# Tuning a minibinder against an SMI1/KNR4 family protein

The target is an SMI1/KNR4 family protein from Bacillales: MDIELATFIDNGNLKQYTQNKIHSQNSVYGQFNDEVKSIDIGAWEVKYIDDLDGGYLYLYLPAEINKSIGGYGEVTEFLVRNQNGKLVIVDWYTGSKDSYDFIVRGENVKIHNPNIWNESEWVMELDSLEY

The starting design is a 91-residue minibinder: MLVLAFGPRGIRIVVVILAAFLALYFGEDFDLASADAAKAEFDEEENTIRLTYTDRDGEERVIEGTYDPETDTLVVTFKYDDRDETITIRR

Folding the sequences together gives this model.
Amino acid sequence: MDIELATFIDNGNLKQYTQNKIHSQNSVYGQFNDEVKSIDIGAWEVKYIDDLDGGYLYLYLPAEINKSIGGYGEVTEFLVRNQNGKLVIVDWYTGSKDSYDFIVRGENVKIHNPNIWNESEWVMELDSLEY
Amino acid sequence: MLVLAFGPRGIRIVVVILAAFLALYFGEDFDLASADAAKAEFDEEENTIRLTYTDRDGEERVIEGTYDPETDTLVVTFKYDDRDETITIRR
């Protein structure tokens, strides 16, 4: 069974944020030799949320991250929308205290607004923190 | 087999999970923010998944995994910086 991957980020603000997030995390790994060796994603959940835009999926992904220096648990949450038969990530958040998301967006941010990256005031506030 | 028992839609969700964690934890080498950079193949007879993507140097990369229906677990192993890395997705 062939599956074309439809995971992409099509919102320009989220693309930029995600690139900064990934770059920040990988700088820490290289700087401290804190390499990820394995990831165990278990007890994950998916919820379909029906709305006027044809709905979206909420994903709750508890993971155990095993690094060369030890392991820890963290949860990553996704909002995923179906756009013309493709699955598009519209937001994601990793809840670890050391995560880029926690540092930039704060503690206990729940992802439930699929349009948050279109909210210019909020995005401008985040952009000032990322620089 | 909840992840794969959702039929084609369920395996697409698993592929999204896999791509996201590759991006988050191995993301300097994965540019998965581009929607058309990756393709996944799932072989129902062999219970294998094969994810193909293009790294930042323009090289095509392949990541392979095996699904165990007895434990409802997908295990993906790949080389990263001369080390074996593993992503496990279970329910």

The binder's first helix lays Ile13, Ile17, Ala20 and Phe21 across a hydrophobic target surface that includes Trp44, Leu57, Leu61, Phe78 and Trp92. Two binder strands add backbone hydrogen bonds: the first pairs with target Met1 and Ile3, the fifth with target Lys37, Ile39 and Ile41.

All structures and binding outcomes here are computed, not measured. Each trial changes the reference, the best binder so far.

## Trial 1

Introduce leucine 24 to phenylalanine and tyrosine 25 to leucine, and the prediction is a steep decline in binding. In the reference, these helix residues meet target Lys21, Trp92, Val36, Ile39 and Ile65, and the tyrosine hydrogen-bonds to target Glu74. The variant cannot be placed reliably, so its contacts are unknown. The starting design stays.

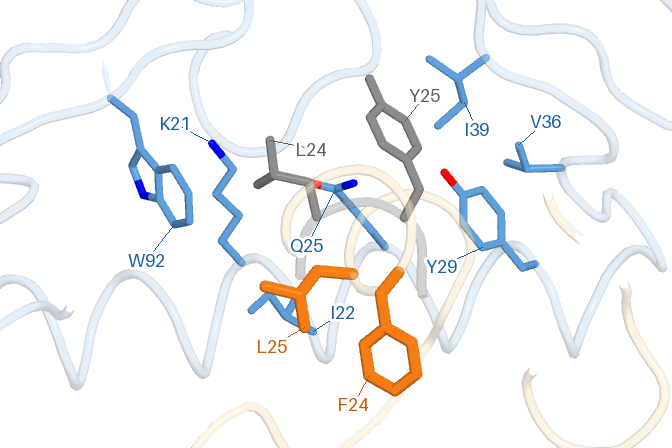
Leucine 24 to phenylalanine and tyrosine 25 to leucine, overlaid on the earlier pose, with old side chains gray, new ones orange, and target residues including Lys21, Val36 and Trp92 blue. These views use one predicted model apiece and draw its polar contacts as dashes; the text follows the consensus of the predictions, so the two can differ.

## Trial 2

Next to the reference, the variant with leucine 24 to lysine and glutamate 85 to valine is predicted to bind far better. The lysine keeps the leucine's contact with target Trp92, adding a salt bridge to target Glu74 and a hydrogen bond to Thr94. On the fifth strand, the valine only grazes target Lys37, where the glutamate rested. Neither change is isolated, and both enter the reference.

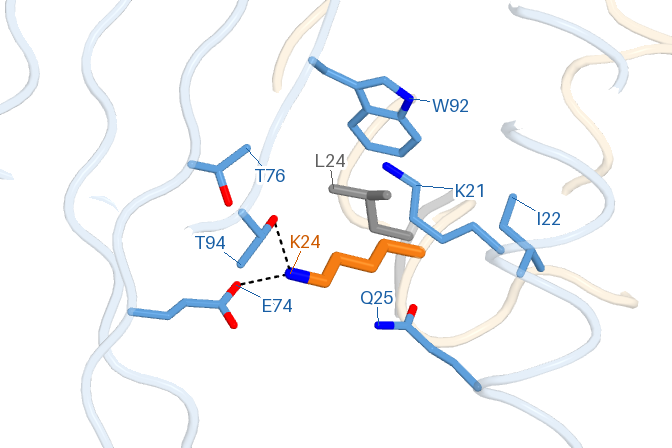
Leucine 24 to lysine, with target Glu74, Trp92 and Thr94.

## Trial 3

With tyrosine 25 to phenylalanine and alanine 40 to serine, the design is a stronger predicted binder. Losing the ring's hydroxyl removes hydrogen bonds to target Tyr72 and Glu74, but the ring stays against target Ile39 and Ile65, and its backbone bonds to target Asn33. On the first strand, the serine adds a hydrogen bond to the backbone of target Ile3, possibly reinforcing the pairing. Both carry forward.

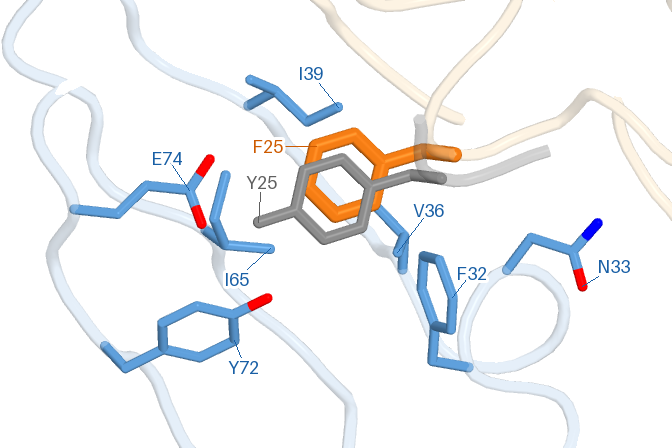
Tyrosine 25 to phenylalanine, with target Ile39, Ile65, Tyr72 and Glu74.

## Trial 4

Should the binder carry isoleucine 13 to tyrosine and arginine 83 to leucine, its affinity is expected to fall sharply. Helix position 13 trades target Leu59 for Val46, while strand position 83 loses its hydrogen bond to target Asp34. Binder Phe6 also leaves target Tyr48, Tyr56 and Leu57. The tyrosine may be too bulky for the isoleucine's site. Neither change is kept.

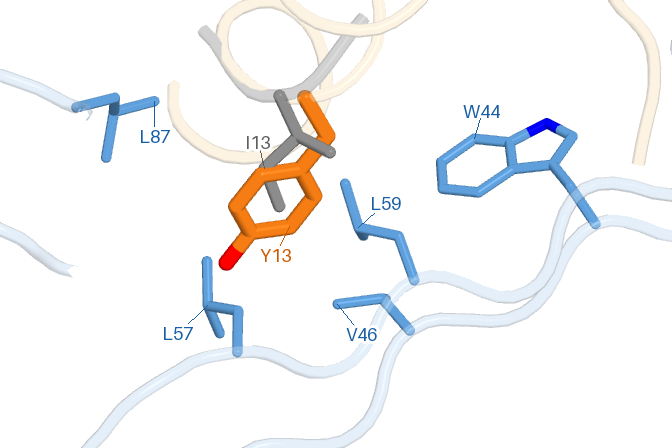
Isoleucine 13 to tyrosine, with target Trp44, Val46, Leu57 and Leu59.

## Trial 5

Bottom line on isoleucine 13 to threonine with lysine 24 to leucine: poorer predicted binding. The smaller, more polar threonine holds target Trp44 but loses Leu57 and Leu59. The leucine stays against target Trp92 without the lysine's polar bonds. Either loss could contribute, and the reference stands.

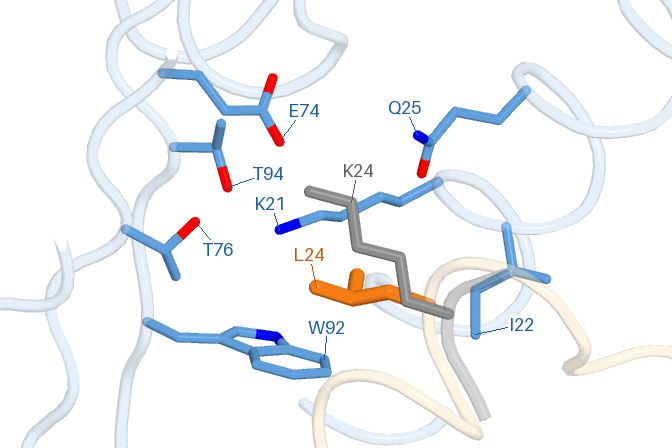
Lysine 24 to leucine, with target Glu74, Trp92 and Thr94.

## Trial 6

Consider alanine 20 to serine with glutamate 28 to aspartate. Relative to the reference, modelled affinity is lowered. Helix position 20 keeps target Phe78 but loses Trp92, so a hydroxyl may suit this aromatic patch poorly. The loop aspartate hydrogen-bonds to target Asn26, which the glutamate only brushed, while binder Phe6 again loses packing. Both changes are dropped.

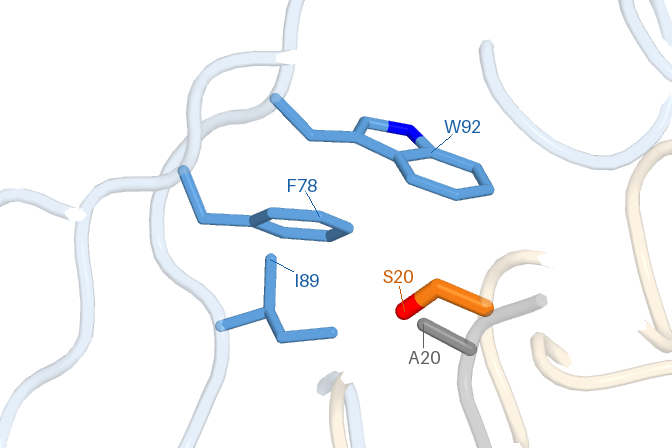
Alanine 20 to serine, with target Phe78, Ile89 and Trp92.

## Trial 7

Introduce valine 3 to proline and glycine 27 to proline, and predicted binding improves. Both loop positions had little hold on the target. Now binder Pro3 meets target Tyr48, Pro27 meets target Ile22 and Asn26, and binder Leu32 settles against target Thr18 and Ile22. Proline restricts the backbone and offers a nonpolar ring, and either property might help. Both prolines join the reference.

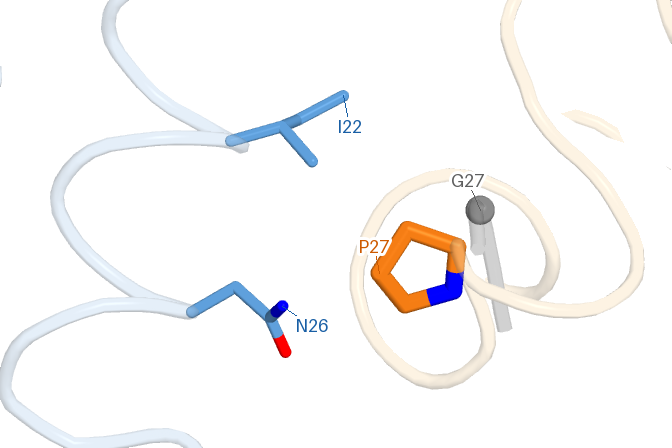
Glycine 27 to proline, with target Ile22 and Asn26.

## Trial 8

Next to the reference, the variant with arginine 12 to alanine and aspartate 36 to asparagine is predicted to bind about equally well. The alanine retains contact with target Leu87 but gives up a hydrogen bond to Gly85. On the second helix, where the aspartate made little contact, the asparagine bonds to the backbone of target Phe8 and Ile9. The effects may cancel or both be small. Neither change is adopted.

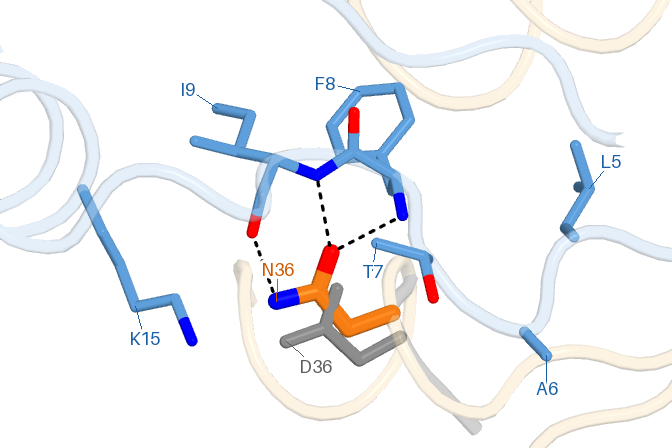
Aspartate 36 to asparagine, with target Ala6, Thr7, Phe8 and Ile9.

## Trial 9

With phenylalanine 6 to leucine and arginine 83 to glutamine, the design is modelled as a roughly equal binder. The loop phenylalanine lay among target Tyr48, Tyr56, Leu57 and their neighbors, and the arginine touched target Glu35 and bonded to Val36. Neither replacement keeps a consistent contact, so the contacts do not explain the tie. The reference stays.

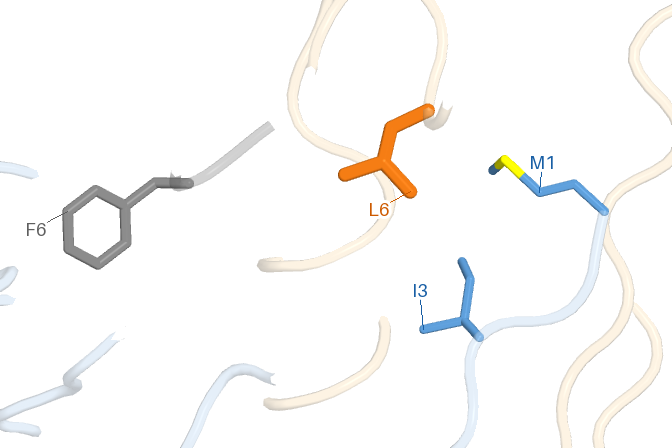
Phenylalanine 6 to leucine, with the old binder overlaid on the new pose and target Met1 and Ile3 drawn.

## Trial 10

Should the binder carry alanine 20 to lysine and threonine 88 to valine, its computed affinity drops steeply. The lysine keeps the alanine's aromatic neighbors and adds a salt bridge to target Glu74 and a hydrogen bond to Thr76. The valine preserves the strand pairing, but binder Ala5 and Phe6 lose contacts. Fitting a long, charged side chain against target Phe78 and Trp92 may cost more than its bonds repay. Both changes are discarded.

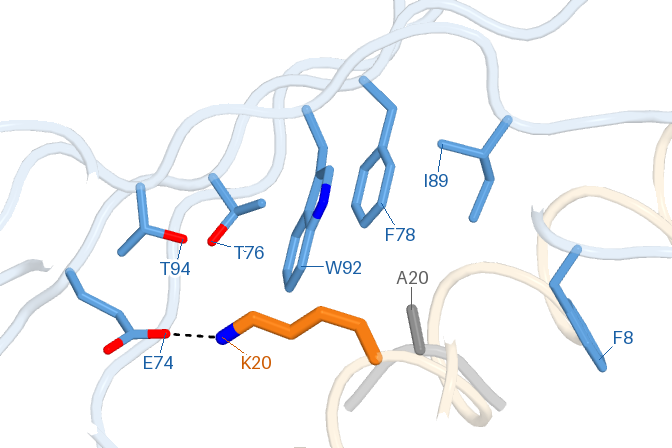
Alanine 20 to lysine, with target Glu74, Thr76, Phe78 and Trp92.

## Trial 11

Bottom line on phenylalanine 26 to glutamine with arginine 91 to lysine: much poorer predicted binding. The polar glutamine loses the loop's hold on target Val36. The terminal lysine lies against target Trp44 as the arginine did, though binder Val14 leaves that ring. Lost hydrophobic packing is a plausible cause, and the reference is retained.

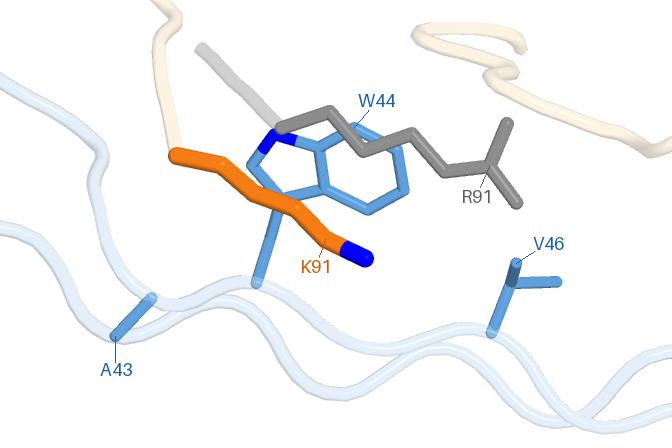
Arginine 91 to lysine, with target Ala43, Trp44 and Val46.

## Trial 12

Consider alanine 5 to leucine with phenylalanine 42 to leucine. Predicted affinity is essentially unchanged. Loop position 5 still bonds to target Asn82, and strand position 42 still pairs with target Met1, its packing shifting there from Ile3. These bonds use the binder's backbone, which may explain the tolerance. Neither change carries forward.

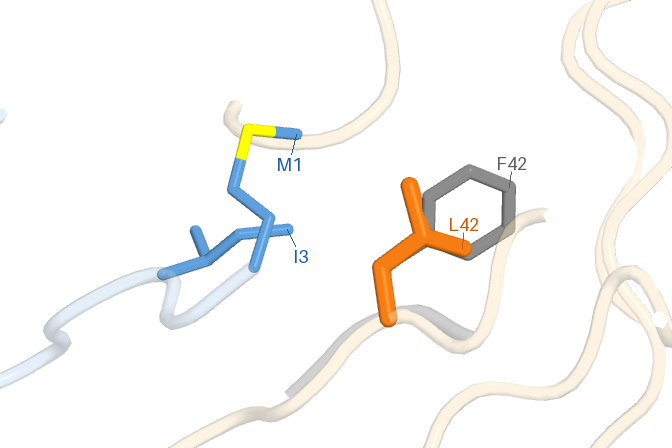
Phenylalanine 42 to leucine, with target Met1 and Ile3.

## Trial 13

Introduce lysine 24 to leucine and arginine 90 to lysine, and there is no real shift in modelled binding. Position 24 exchanges its bonds to target Glu74 and Thr94 for packing against target Lys21 and Trp92. Strand position 90 keeps its backbone bonds to target Ile41 and Trp44. The salt bridge gained in trial 2 thus appears dispensable in this setting. The reference stands.

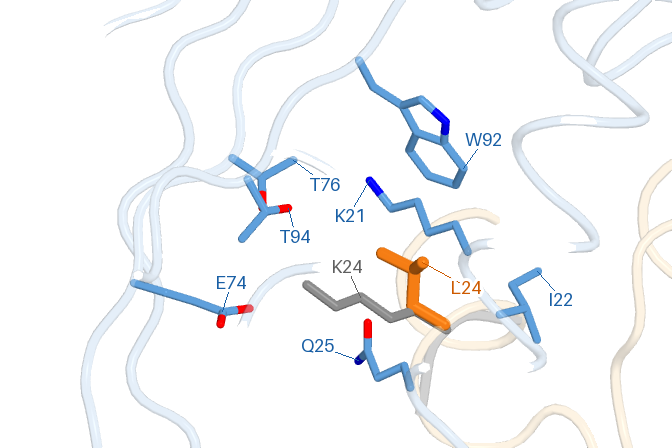
Lysine 24 to leucine, with target Lys21, Glu74, Trp92 and Thr94.

## Trial 14

Next to the reference, the variant with isoleucine 17 to alanine and valine 85 to isoleucine is predicted to bind worse. Binder Ile17 reached from the helix to target Ile41, Trp44, Leu59 and Leu61, whereas alanine only skims the last, probably leaving a hollow. The larger residue at 85 sits more fully against target Lys37. Neither change is kept.

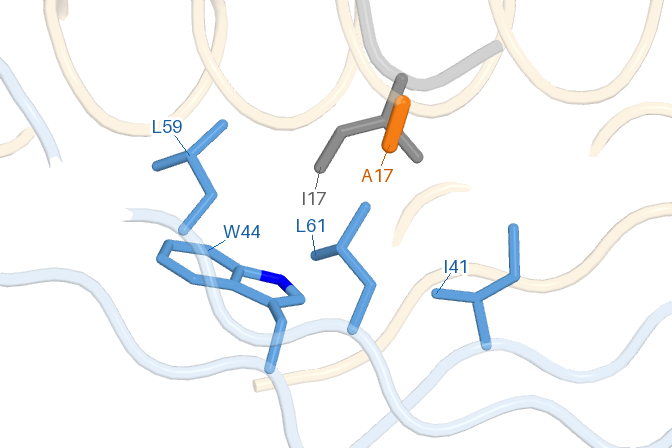
Isoleucine 17 to alanine, with target Ile41, Trp44, Leu59 and Leu61.

## Trial 15

With isoleucine 13 to threonine and valine 85 to isoleucine, the design is a weaker predicted binder. The threonine again loses target Leu57 and Leu59, while binder Ile85 meets target Lys37. Together with trial 5, this suggests that position 13 needs its hydrophobic reach, although Ile85 also appears in two weaker variants. Both changes are set aside.

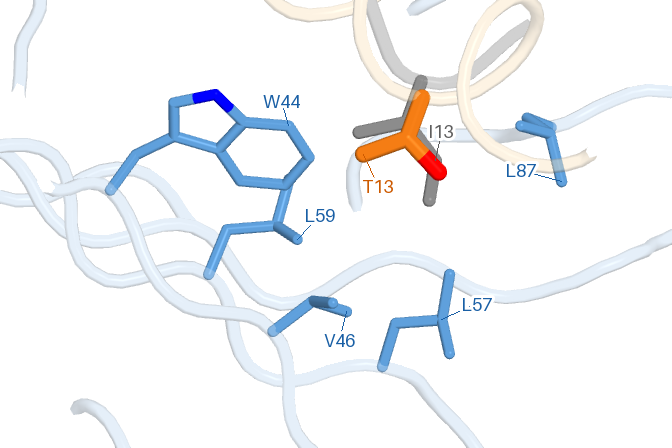
Isoleucine 13 to threonine, with target Trp44, Leu57 and Leu59.

## Trial 16

Should the binder carry alanine 35 to isoleucine and valine 85 to glutamate, its affinity is expected to hold about steady. On the second helix, isoleucine meets target Phe8 as alanine did, and the restored glutamate rests against target Lys37. Each change from trial 2 has now been reversed, alongside another change, without clear cost, so the source of that gain is unresolved. The reference stays.

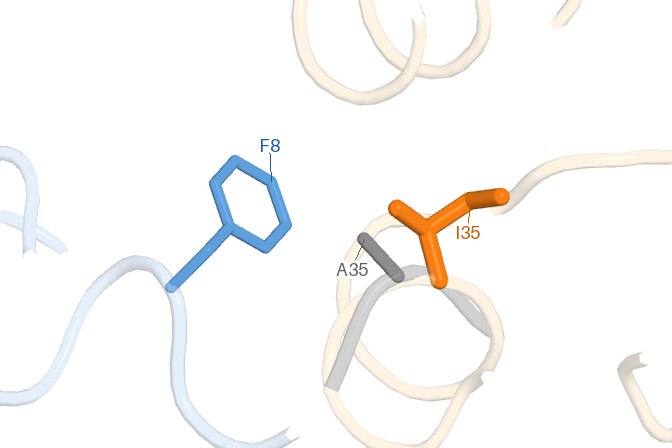
Alanine 35 to isoleucine, with target Phe8.

## The final design

The best design is the reference from trial 7: MLPLAFGPRGIRIVVVILAAFLAKFFPEDFDLASADAAKSEFDEEENTIRLTYTDRDGEERVIEGTYDPETDTLVVTFKYDDRDVTITIRR

It differs from the start by Pro3, Lys24, Phe25, Pro27, Ser40 and Val85. It is predicted to bind far better, with a confidently modelled interface.

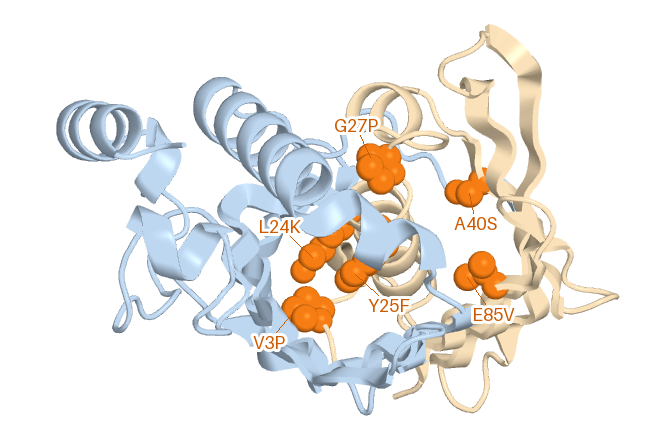
The final complex, with the target pale blue, the binder pale orange, and side chains that differ from the start as orange spheres.

## What this target wants

The predictions favor a closely fitted hydrophobic helix, though paired changes make each preference an inference. Binder positions 13 and 17 suit isoleucine, against target Trp44 and nearby leucines. Position 20 suits a small, nonpolar alanine beside target Phe78 and Trp92. Binder phenylalanines 21, 25 and 26 cover the patch around target Val36, Ile39 and Ile65.

Around that core, the favored design pairs its backbone with the target through binder positions 40, 42, 86, 88 and 90, with serine at 40 and loop prolines at 3 and 27. Position 24 can take lysine or, in some settings, leucine, and the changes tried at 5, 6, 12, 35, 36, 42 and 90 appear tolerated.

The predictions argue against tyrosine or threonine at 13, alanine at 17, serine or lysine at 20, and glutamine at 26, as well as phenylalanine 24 combined with leucine 25. They favor preserving the nonpolar fit over adding polar bonds at its expense.